# Designing a minibinder against the exposed strand of a universal stress protein

The binder covered an exposed β-strand near the C-terminus of a universal stress protein from Pseudomonadota, along with the helices and leucine-bearing loop beside it. This surface has a hydrophobic middle and a rim rich in arginine and lysine. The 65-residue binder paired its first strand with the target's strand and laid its first helix alongside. All structures and effects on binding described here came from calculation, not experiment.

Target sequence: MYKDILVTIDFDHDESWSKALPAAIREAKIDGARLHILTVVPTVGMSMVGQFFPKGYEKKVLATYNDRLHEFVAANVPSDIKVQHIVGQGTVYEVILQIAEKTNCDLIVMGAHRPELKDYLLGPNAARVVRHANCSVLVVRD

Starting binder: HRPLTFDEAADLFLREAAKFLAAAKRKLGPGPVRMRFSLKDGILEVRVGRFVMRMHRRTGELERS

Predicted complex (target, then binder):
Amino acid sequence: MYKDILVTIDFDHDESWSKALPAAIREAKIDGARLHILTVVPTVGMSMVGQFFPKGYEKKVLATYNDRLHEFVAANVPSDIKVQHIVGQGTVYEVILQIAEKTNCDLIVMGAHRPELKDYLLGPNAARVVRHANCSVLVVRD
Amino acid sequence: HRPLTFDEAADLFLREAAKFLAAAKRKLGPGPVRMRFSLKDGILEVRVGRFVMRMHRRTGELERS
């Protein structure tokens, strides 16, 4: 059914992937789909790097995220699943939508983002992605 | 009688989806909740297990399975 599945990972918040990544793996195994695993360096975080660190340190930050993503996938995704590793920079929901379009993903998988916001069905990034995505969006929460 | 804006439709849909999720959860028992969202041909859909809610984006008219 699905051919290309996008799943997003926030390394600073395990809840962003602890339920979502197993769900994405299950969907990929069912259909033989490729996983596109995306982590986003937010614009605010990169702006702080530019303020406090030497010129050119932004490239080092992105390379570090890429290394972390490869290590993360090796530790958490079965080796028989086809994976594309993606590091993006910018506004989180915009990058998710842009990457989903560029890679022709037909499913976006996201996890619970803010358990302290009990009055909201979805976190702000998930709500924006659900609203604007041209494909199905699977949201996994507790 | 005018069509809903995107923002109005999204707000209404997510508010109704919260009620739908609560009802579905009572019947599905404990465990992680998997909500599958889609938009096709002007119809917003959320699926939780065997339960489905659909809303016409322009009118806000609800359909349930």

Each variant was made from the best design so far, called the parent, and compared with it. Mutations always refer to the binder.

## The paired strand

V33E changed a binder strand residue whose backbone hydrogen-bonded to that of target Arg141. It was predicted to be neutral, and the parent stayed. Glu33 kept the backbone bond, lay against Arg141 and formed salt bridges with target Arg114 and Arg141. Exposed ion pairs often do little more than repay the cost of shedding water, which may have been the case here.

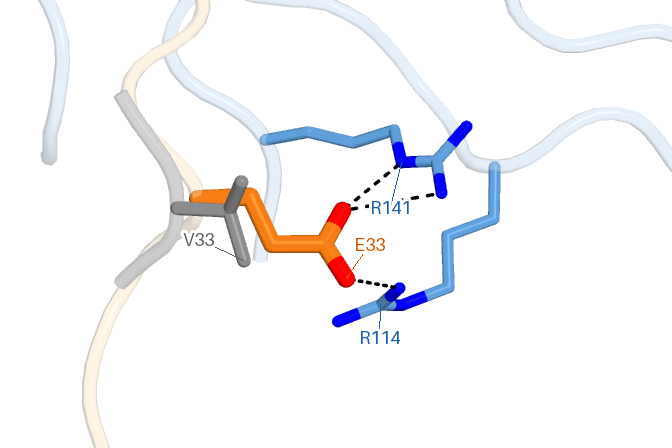
V33E beside target Arg114 and Arg141, with the old side chain in gray, the new one in orange and target residues in blue. Dashes in these pictures mark polar contacts in a single prediction; the text follows the consensus of the predictions, so the two can differ.

M35I+F37M altered two residues on one face of the strand. Binder Met35 had rested against target Leu121, Val139 and Arg141, and binder Phe37 against target Leu121, Leu122, Val130 and Val139. Both also made backbone bonds across the interface. The pair was predicted to diminish binding and was dropped. The variant could not be placed reliably on the target, so its contacts are unknown. A poorer fit to the hydrophobic patch is plausible, but neither mutation can be singled out.

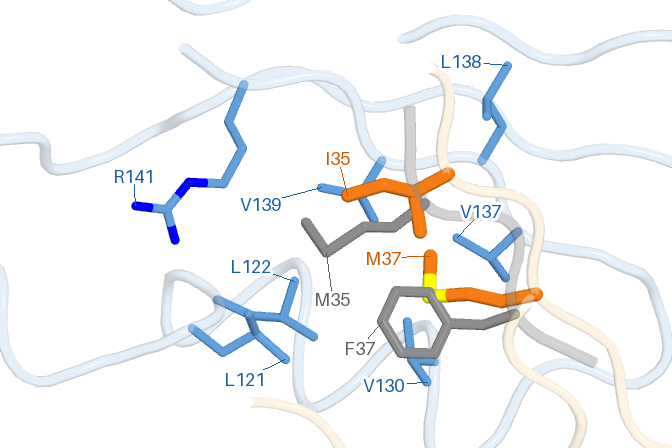
M35I+F37M laid onto the parent's pose, near target Leu121, Leu122, Val130 and Val139.

R34Y+R36L replaced two arginines on the opposite face. Binder Arg34 had touched target Val140 while sitting near the similarly charged Arg26. Binder Arg36 had hydrogen-bonded to target Tyr2, paired with Glu27 and contacted Leu138. The combination was predicted to boost binding greatly, and it became the parent.

Tyr34 lay against target Ala23 and Val140 and hydrogen-bonded to Arg26, while Leu36 kept only the Leu138 contact. Relieving repulsion and covering nonpolar surface probably outweighed both the lost polar bonds and a new approach of binder Lys25 to target Arg141. This variant did not separate the two contributions.

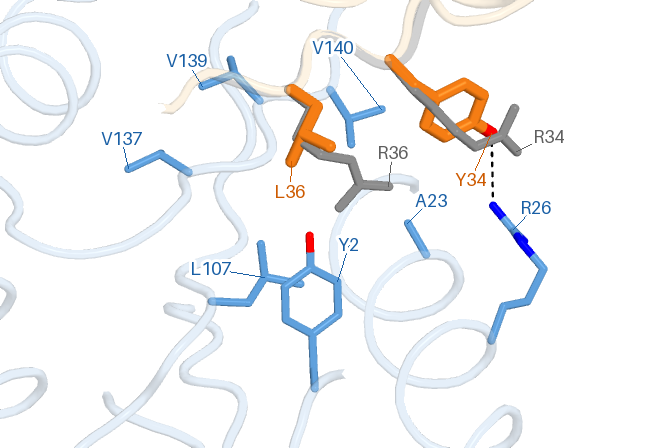
R34Y+R36L among target Tyr2, Ala23, Arg26 and Val140.

## The helix, the loop and the strand's side chains

D7R reversed the charge of a binder helix residue that had formed a salt bridge with target Arg131. The predicted effect was negative, so Asp7 stayed. Arg7 found no lasting partner on the target, although binder Leu14 now touched Arg131. Replacing an attraction with a like charge was the likely cost.

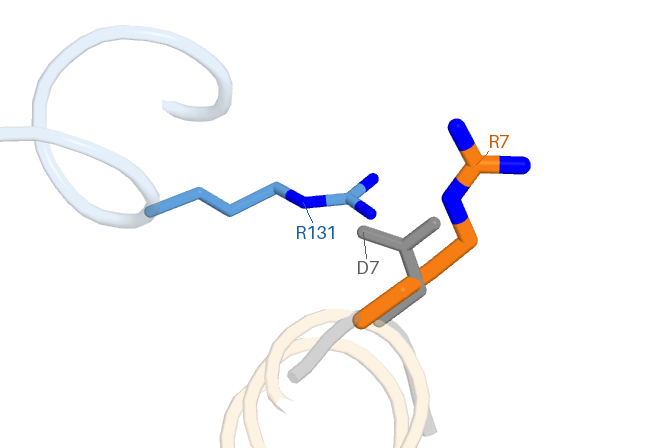
D7R shown with target Arg131.

In P32D+S38L, the original loop residue Pro32 had leaned on target Lys19, and strand residue Ser38 had only grazed target Ser136. The calculation strongly disfavored this variant, and it was set aside. Asp32 kept the Lys19 contact and added a salt bridge to it, while Leu38 still hardly reached Ser136. These contacts do not explain the loss. The loop may have changed its preferred shape, or the leucine may have been poorly accommodated.

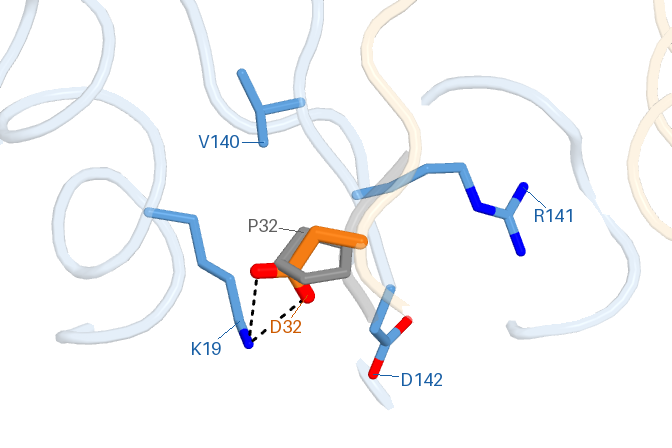
P32D with target Lys19, Val140, Arg141 and Asp142.

Y34I removed the ring that had covered target Ala23 and Val140, along with its hydrogen bond to Arg26. It was predicted to be tolerated, with no gain, and the parent kept tyrosine. Ile34 contacted target Leu138 and Val140, and binder Leu39 reached target Val130. The hydrogen bond therefore seemed dispensable when another uncharged side chain fitted the site.

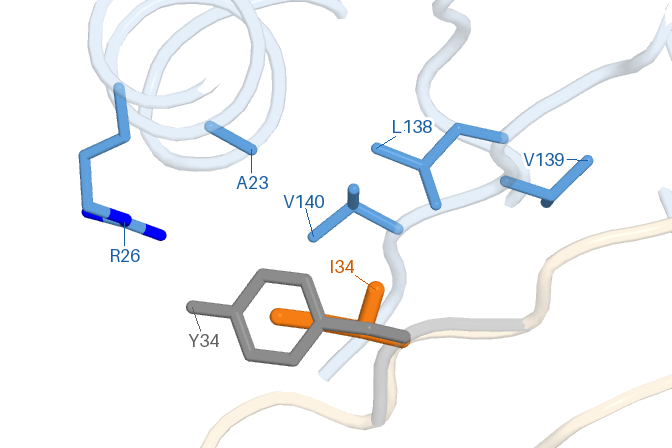
Y34I near target Ala23, Arg26, Leu138 and Val140.

A17I enlarged a binder helix residue that had just brushed target Leu121. The mutation was predicted to be deleterious and was not kept. Ile17 made no consistent target contact. Binder Met35 shifted from target Leu121 to Leu122, binder Phe13 met target Val130 and Arg131, and binder Lys25 was no longer near target Arg141. Such scattered changes suggest that the extra bulk disturbed how the helix and strand sat together.

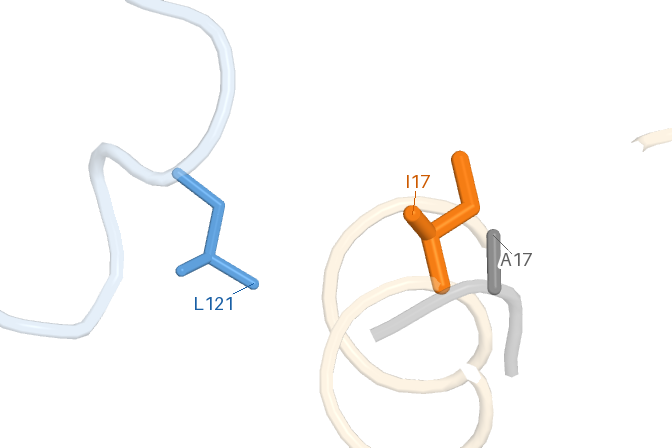
A17I shown with target Leu121.

P32E, made alone, put an acid in place of the proline lying against target Lys19. It was predicted to diminish binding, and proline remained. Glu32 both touched Lys19 and formed a salt bridge with it, so the penalty probably arose elsewhere, perhaps in the backbone shape of the loop.

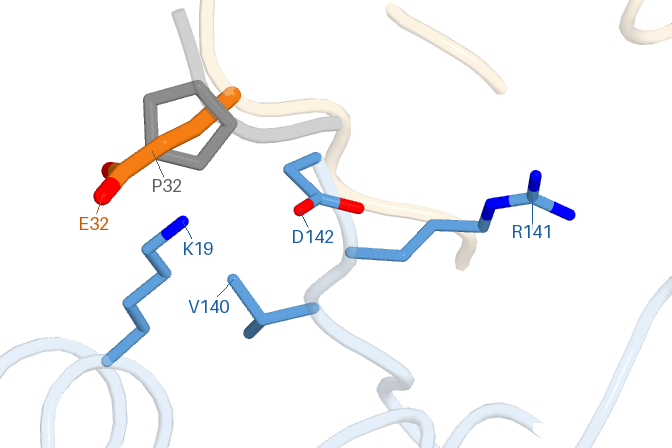
P32E near target Lys19, Val140, Arg141 and Asp142.

Y34W+F37Y enlarged both aromatics of the binder strand. Tyr34 had contacted target Ala23, Val140 and Arg26, while Phe37 sat among target Leu122, Val130 and Val139. The predicted effect was strongly negative, and neither mutation went forward.

Trp34 still covered Ala23 and Val140 but lacked the Arg26 bond. Tyr37 kept its backbone pairing and traded Leu122 for target Leu121, while binder Pro32 lost target Lys19. A hydroxyl in nonpolar surroundings, an oversized indole or both could have been responsible.

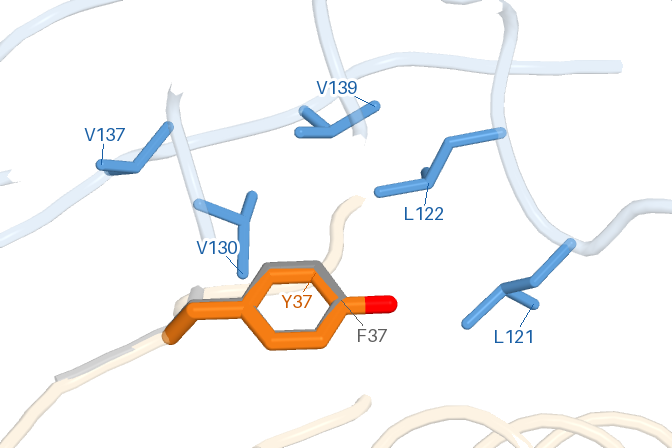
F37Y among target Leu121, Leu122, Val130, Val137 and Val139.

A17V placed a small branched side chain where alanine had lightly touched target Leu121. It was predicted to be highly damaging, leaving the parent unchanged. Val17 only skimmed target Leu122, and binder Met35 again lost Leu121. β-branched residues are wider near the backbone than alanine and suit helices less well, which could account for both valine and isoleucine.

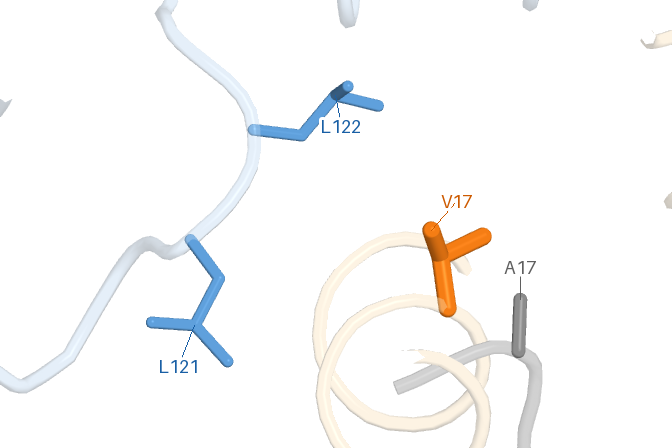
A17V beside target Leu121 and Leu122.

D7Y+L21D changed two helix positions: Asp7, the salt-bridge partner of target Arg131, and Leu21, which had lain against target Leu121 and Arg141. Binding was predicted to diminish sharply, and the variant was dropped. Tyr7 touched target His132 in place of the Arg131 bridge. Asp21 paired with Arg141 but remained against Leu121. The lost bridge and a carboxylate pressed against a leucine were both plausible costs.

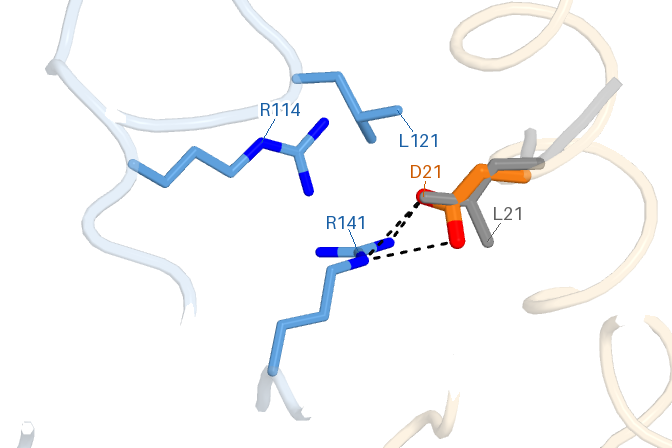
L21D with target Arg114, Leu121 and Arg141.

P32E+L36R replaced the proline touching target Lys19 and the leucine touching target Leu138. This pair was disfavored by the calculation and was not adopted. Glu32 contacted Lys19 without a salt bridge, while Arg36 retained Leu138 and recovered its bonds to target Tyr2 and Glu27. Since P32E had been unfavorable alone, the arginine need not have contributed to the loss.

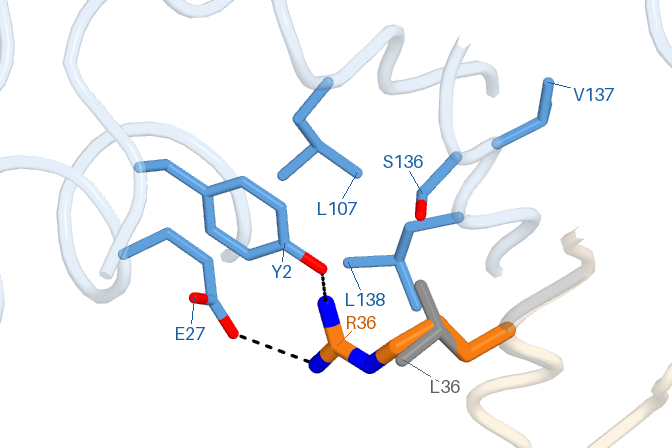
L36R near target Tyr2, Glu27 and Leu138.

V33E was then made in the parent carrying Tyr34 and Leu36, where valine still offered only its backbone bond to target Arg141. The prediction was again neutral, and valine stayed. Glu33 bridged to target Arg114 and Arg141 as before. Binder Lys25 now sat near Arg114 instead of Arg141, and binder Tyr34 lost its bond to target Arg26. In both backgrounds, the added ion pairs apparently brought no net benefit.

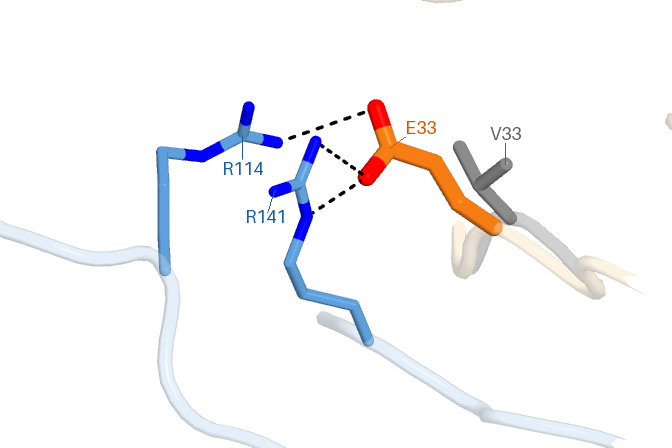
V33E shown with target Arg114 and Arg141.

## The outer strand and the first helix

R64Y changed a residue in the binder's fourth strand that had no persistent contact with the target. It was predicted to be beneficial and joined the parent. Tyr64 did not engage the target either, so the contacts offer no explanation. Tyrosine's preference for strands, or less positive charge on a binder facing a basic site, might have helped indirectly.

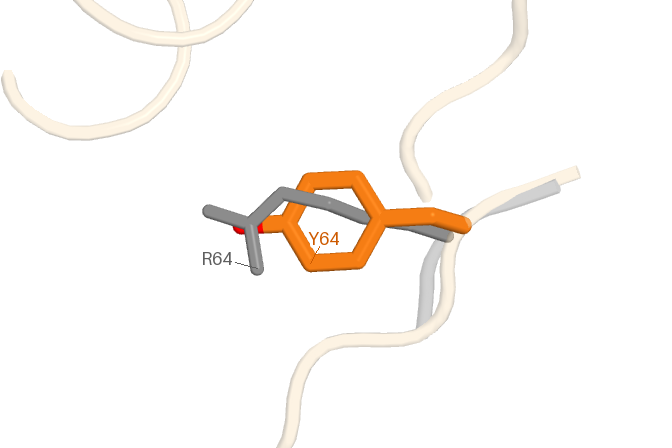
R64Y, with no target residue close enough to be drawn.

In F6W+L36R, helix residue Phe6 had rested on target Arg131 and His132, and strand residue Leu36 on target Leu138. Together the mutations were predicted to be neutral, and neither was retained. Trp6 hydrogen-bonded to the backbone of Arg131, while Arg36 bonded to target Tyr2 and Glu27 but left Leu138. Position 36 may accept either kind of side chain, though opposing effects could also have canceled.

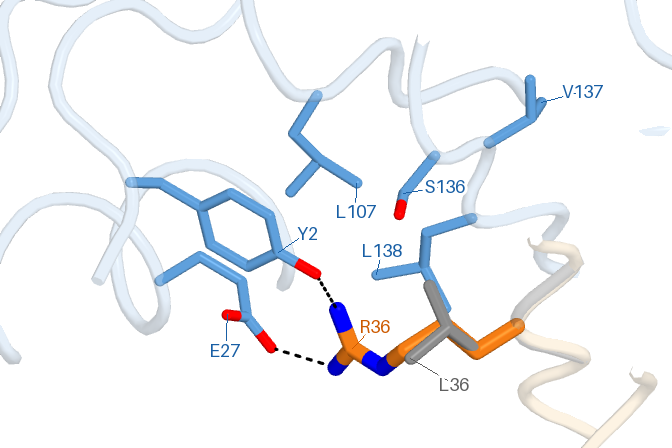
L36R with target Tyr2, Glu27, Leu107 and Leu138.

F6P+L21V shrank two helix residues, with Phe6 starting against target Arg131 and His132 and Leu21 against target Leu121 and Arg141. The variant was predicted to be advantageous and became the parent.

Pro6 had no stable target contact, Val21 kept only Leu121, and binder Met35 also lost its contact with Arg141. These losses do not explain an improvement. Proline often suits the first turn of a helix, and valine may have fitted more easily beside Leu121, but neither mutation was tested alone.

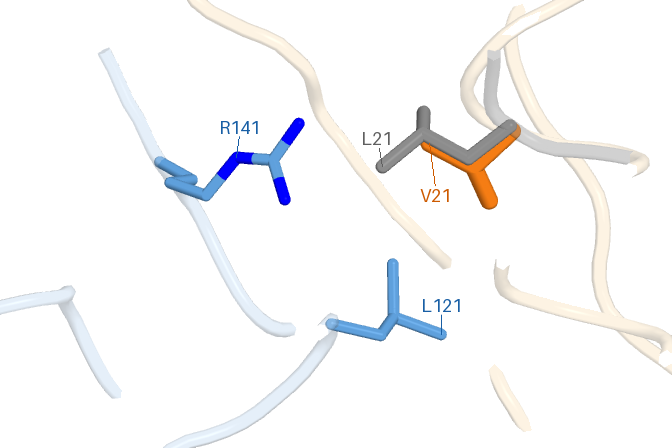
L21V beside target Leu121 and Arg141.

## The loop and the hydrophobic patch

P32G removed the ring that had leaned on target Lys19. Predicted binding was essentially unchanged, so proline was kept. Gly32 made only glancing contact with target Lys19, Arg141 and Asp142. Binder Lys25 hydrogen-bonded to the backbone of Asp142, and binder Met35 regained Arg141. Glycine and proline are both common in turns, so loop geometry may have mattered more here than touching Lys19.

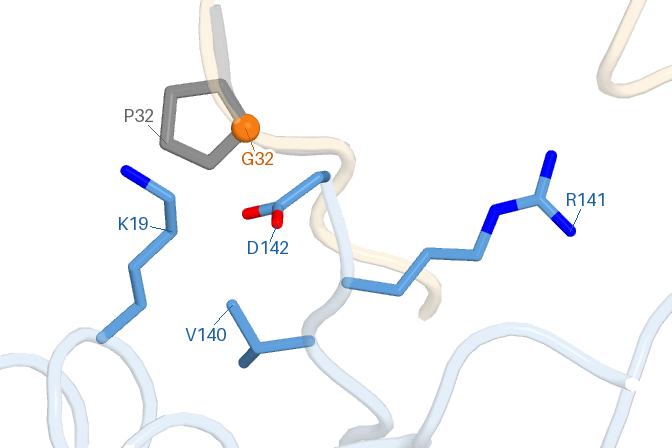
P32G near target Lys19, Arg141 and Asp142.

A17I was tried in the helix now carrying Pro6 and Val21, where alanine still scarcely reached target Leu121. It was predicted to be strongly deleterious, and alanine stayed. This time Ile17 did settle against Leu121, and binder Phe37 gained side-chain contact with target Val137. Isoleucine was thus disfavored with or without a target contact, consistent with strain inside the binder.

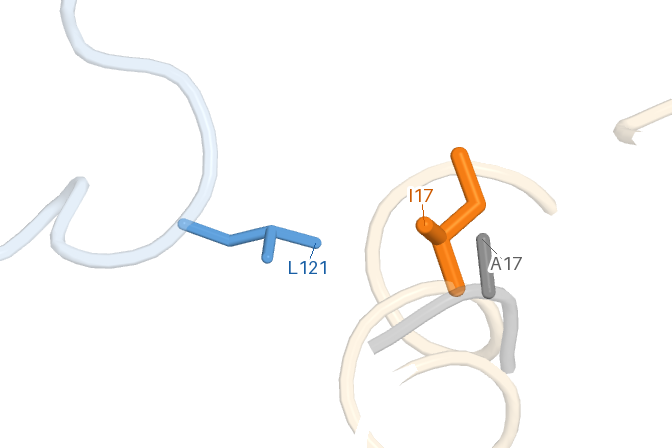
A17I next to target Leu121.

P32L+F37L put leucines in place of the proline against target Lys19 and the phenylalanine among target Leu122, Val130 and Val139. The calculation heavily disfavored the pair, and the parent stood. Leu32 touched target Lys19 and Asp142. Leu37 kept its backbone bond, but its side chain reached only Val130, and binder Tyr34 lost target Ala23. New contacts elsewhere, including binder Leu14 with Leu122, evidently did not compensate. An underfilled hydrophobic patch was a likely cause, although the loop mutation may have shared the blame.

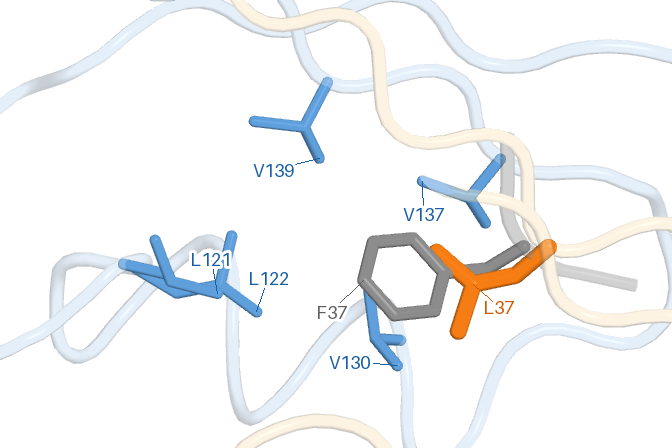
F37L among target Leu121, Leu122, Val130, Val137 and Val139.

## The whole interface

The best design carried F6P+L21V+R34Y+R36L+R64Y. It was predicted to bind far better than the start, and its interface was modelled with confidence.

Final binder: HRPLTPDEAADLFLREAAKFVAAAKRKLGPGPVYMLFSLKDGILEVRVGRFVMRMHRRTGELEYS

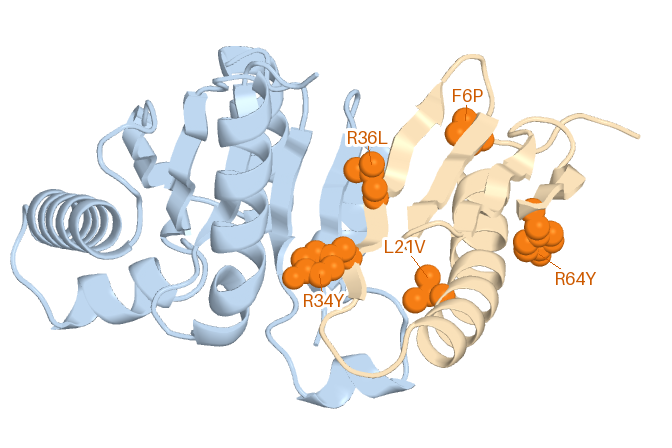
The final complex, with the target in pale blue, the binder in pale orange and side chains that differ from the start as orange spheres.

The predictions favored a binder strand whose positions 33, 35 and 37 paired through the backbone with target Arg141, Val139 and Val137. On one face, binder Met35 and Phe37 covered target Leu121, Leu122, Val130 and Val139. Every variant that replaced Phe37 fared worse, though each carried a second mutation. On the other face, the calculation favored an uncharged tyrosine or isoleucine at position 34, over target Val140 and near Arg26. Leucine served at position 36, without clear evidence that it beat arginine.

Around that strand, the predictions favored binder Asp7 opposite target Arg131, a small alanine at 17, a nonpolar residue at 21 against target Leu121, and proline or glycine at 32. Tyr64 and the Pro6 and Val21 pair helped without adding target contacts. The changes to avoid were positive charge facing target Arg131 and probably Arg26, β-branched residues at 17, and acids at 32. No variant that added a salt bridge to the basic rim improved predicted binding, so the calculations favored preserving the strand pairing and its hydrophobic fit over matching every nearby charge.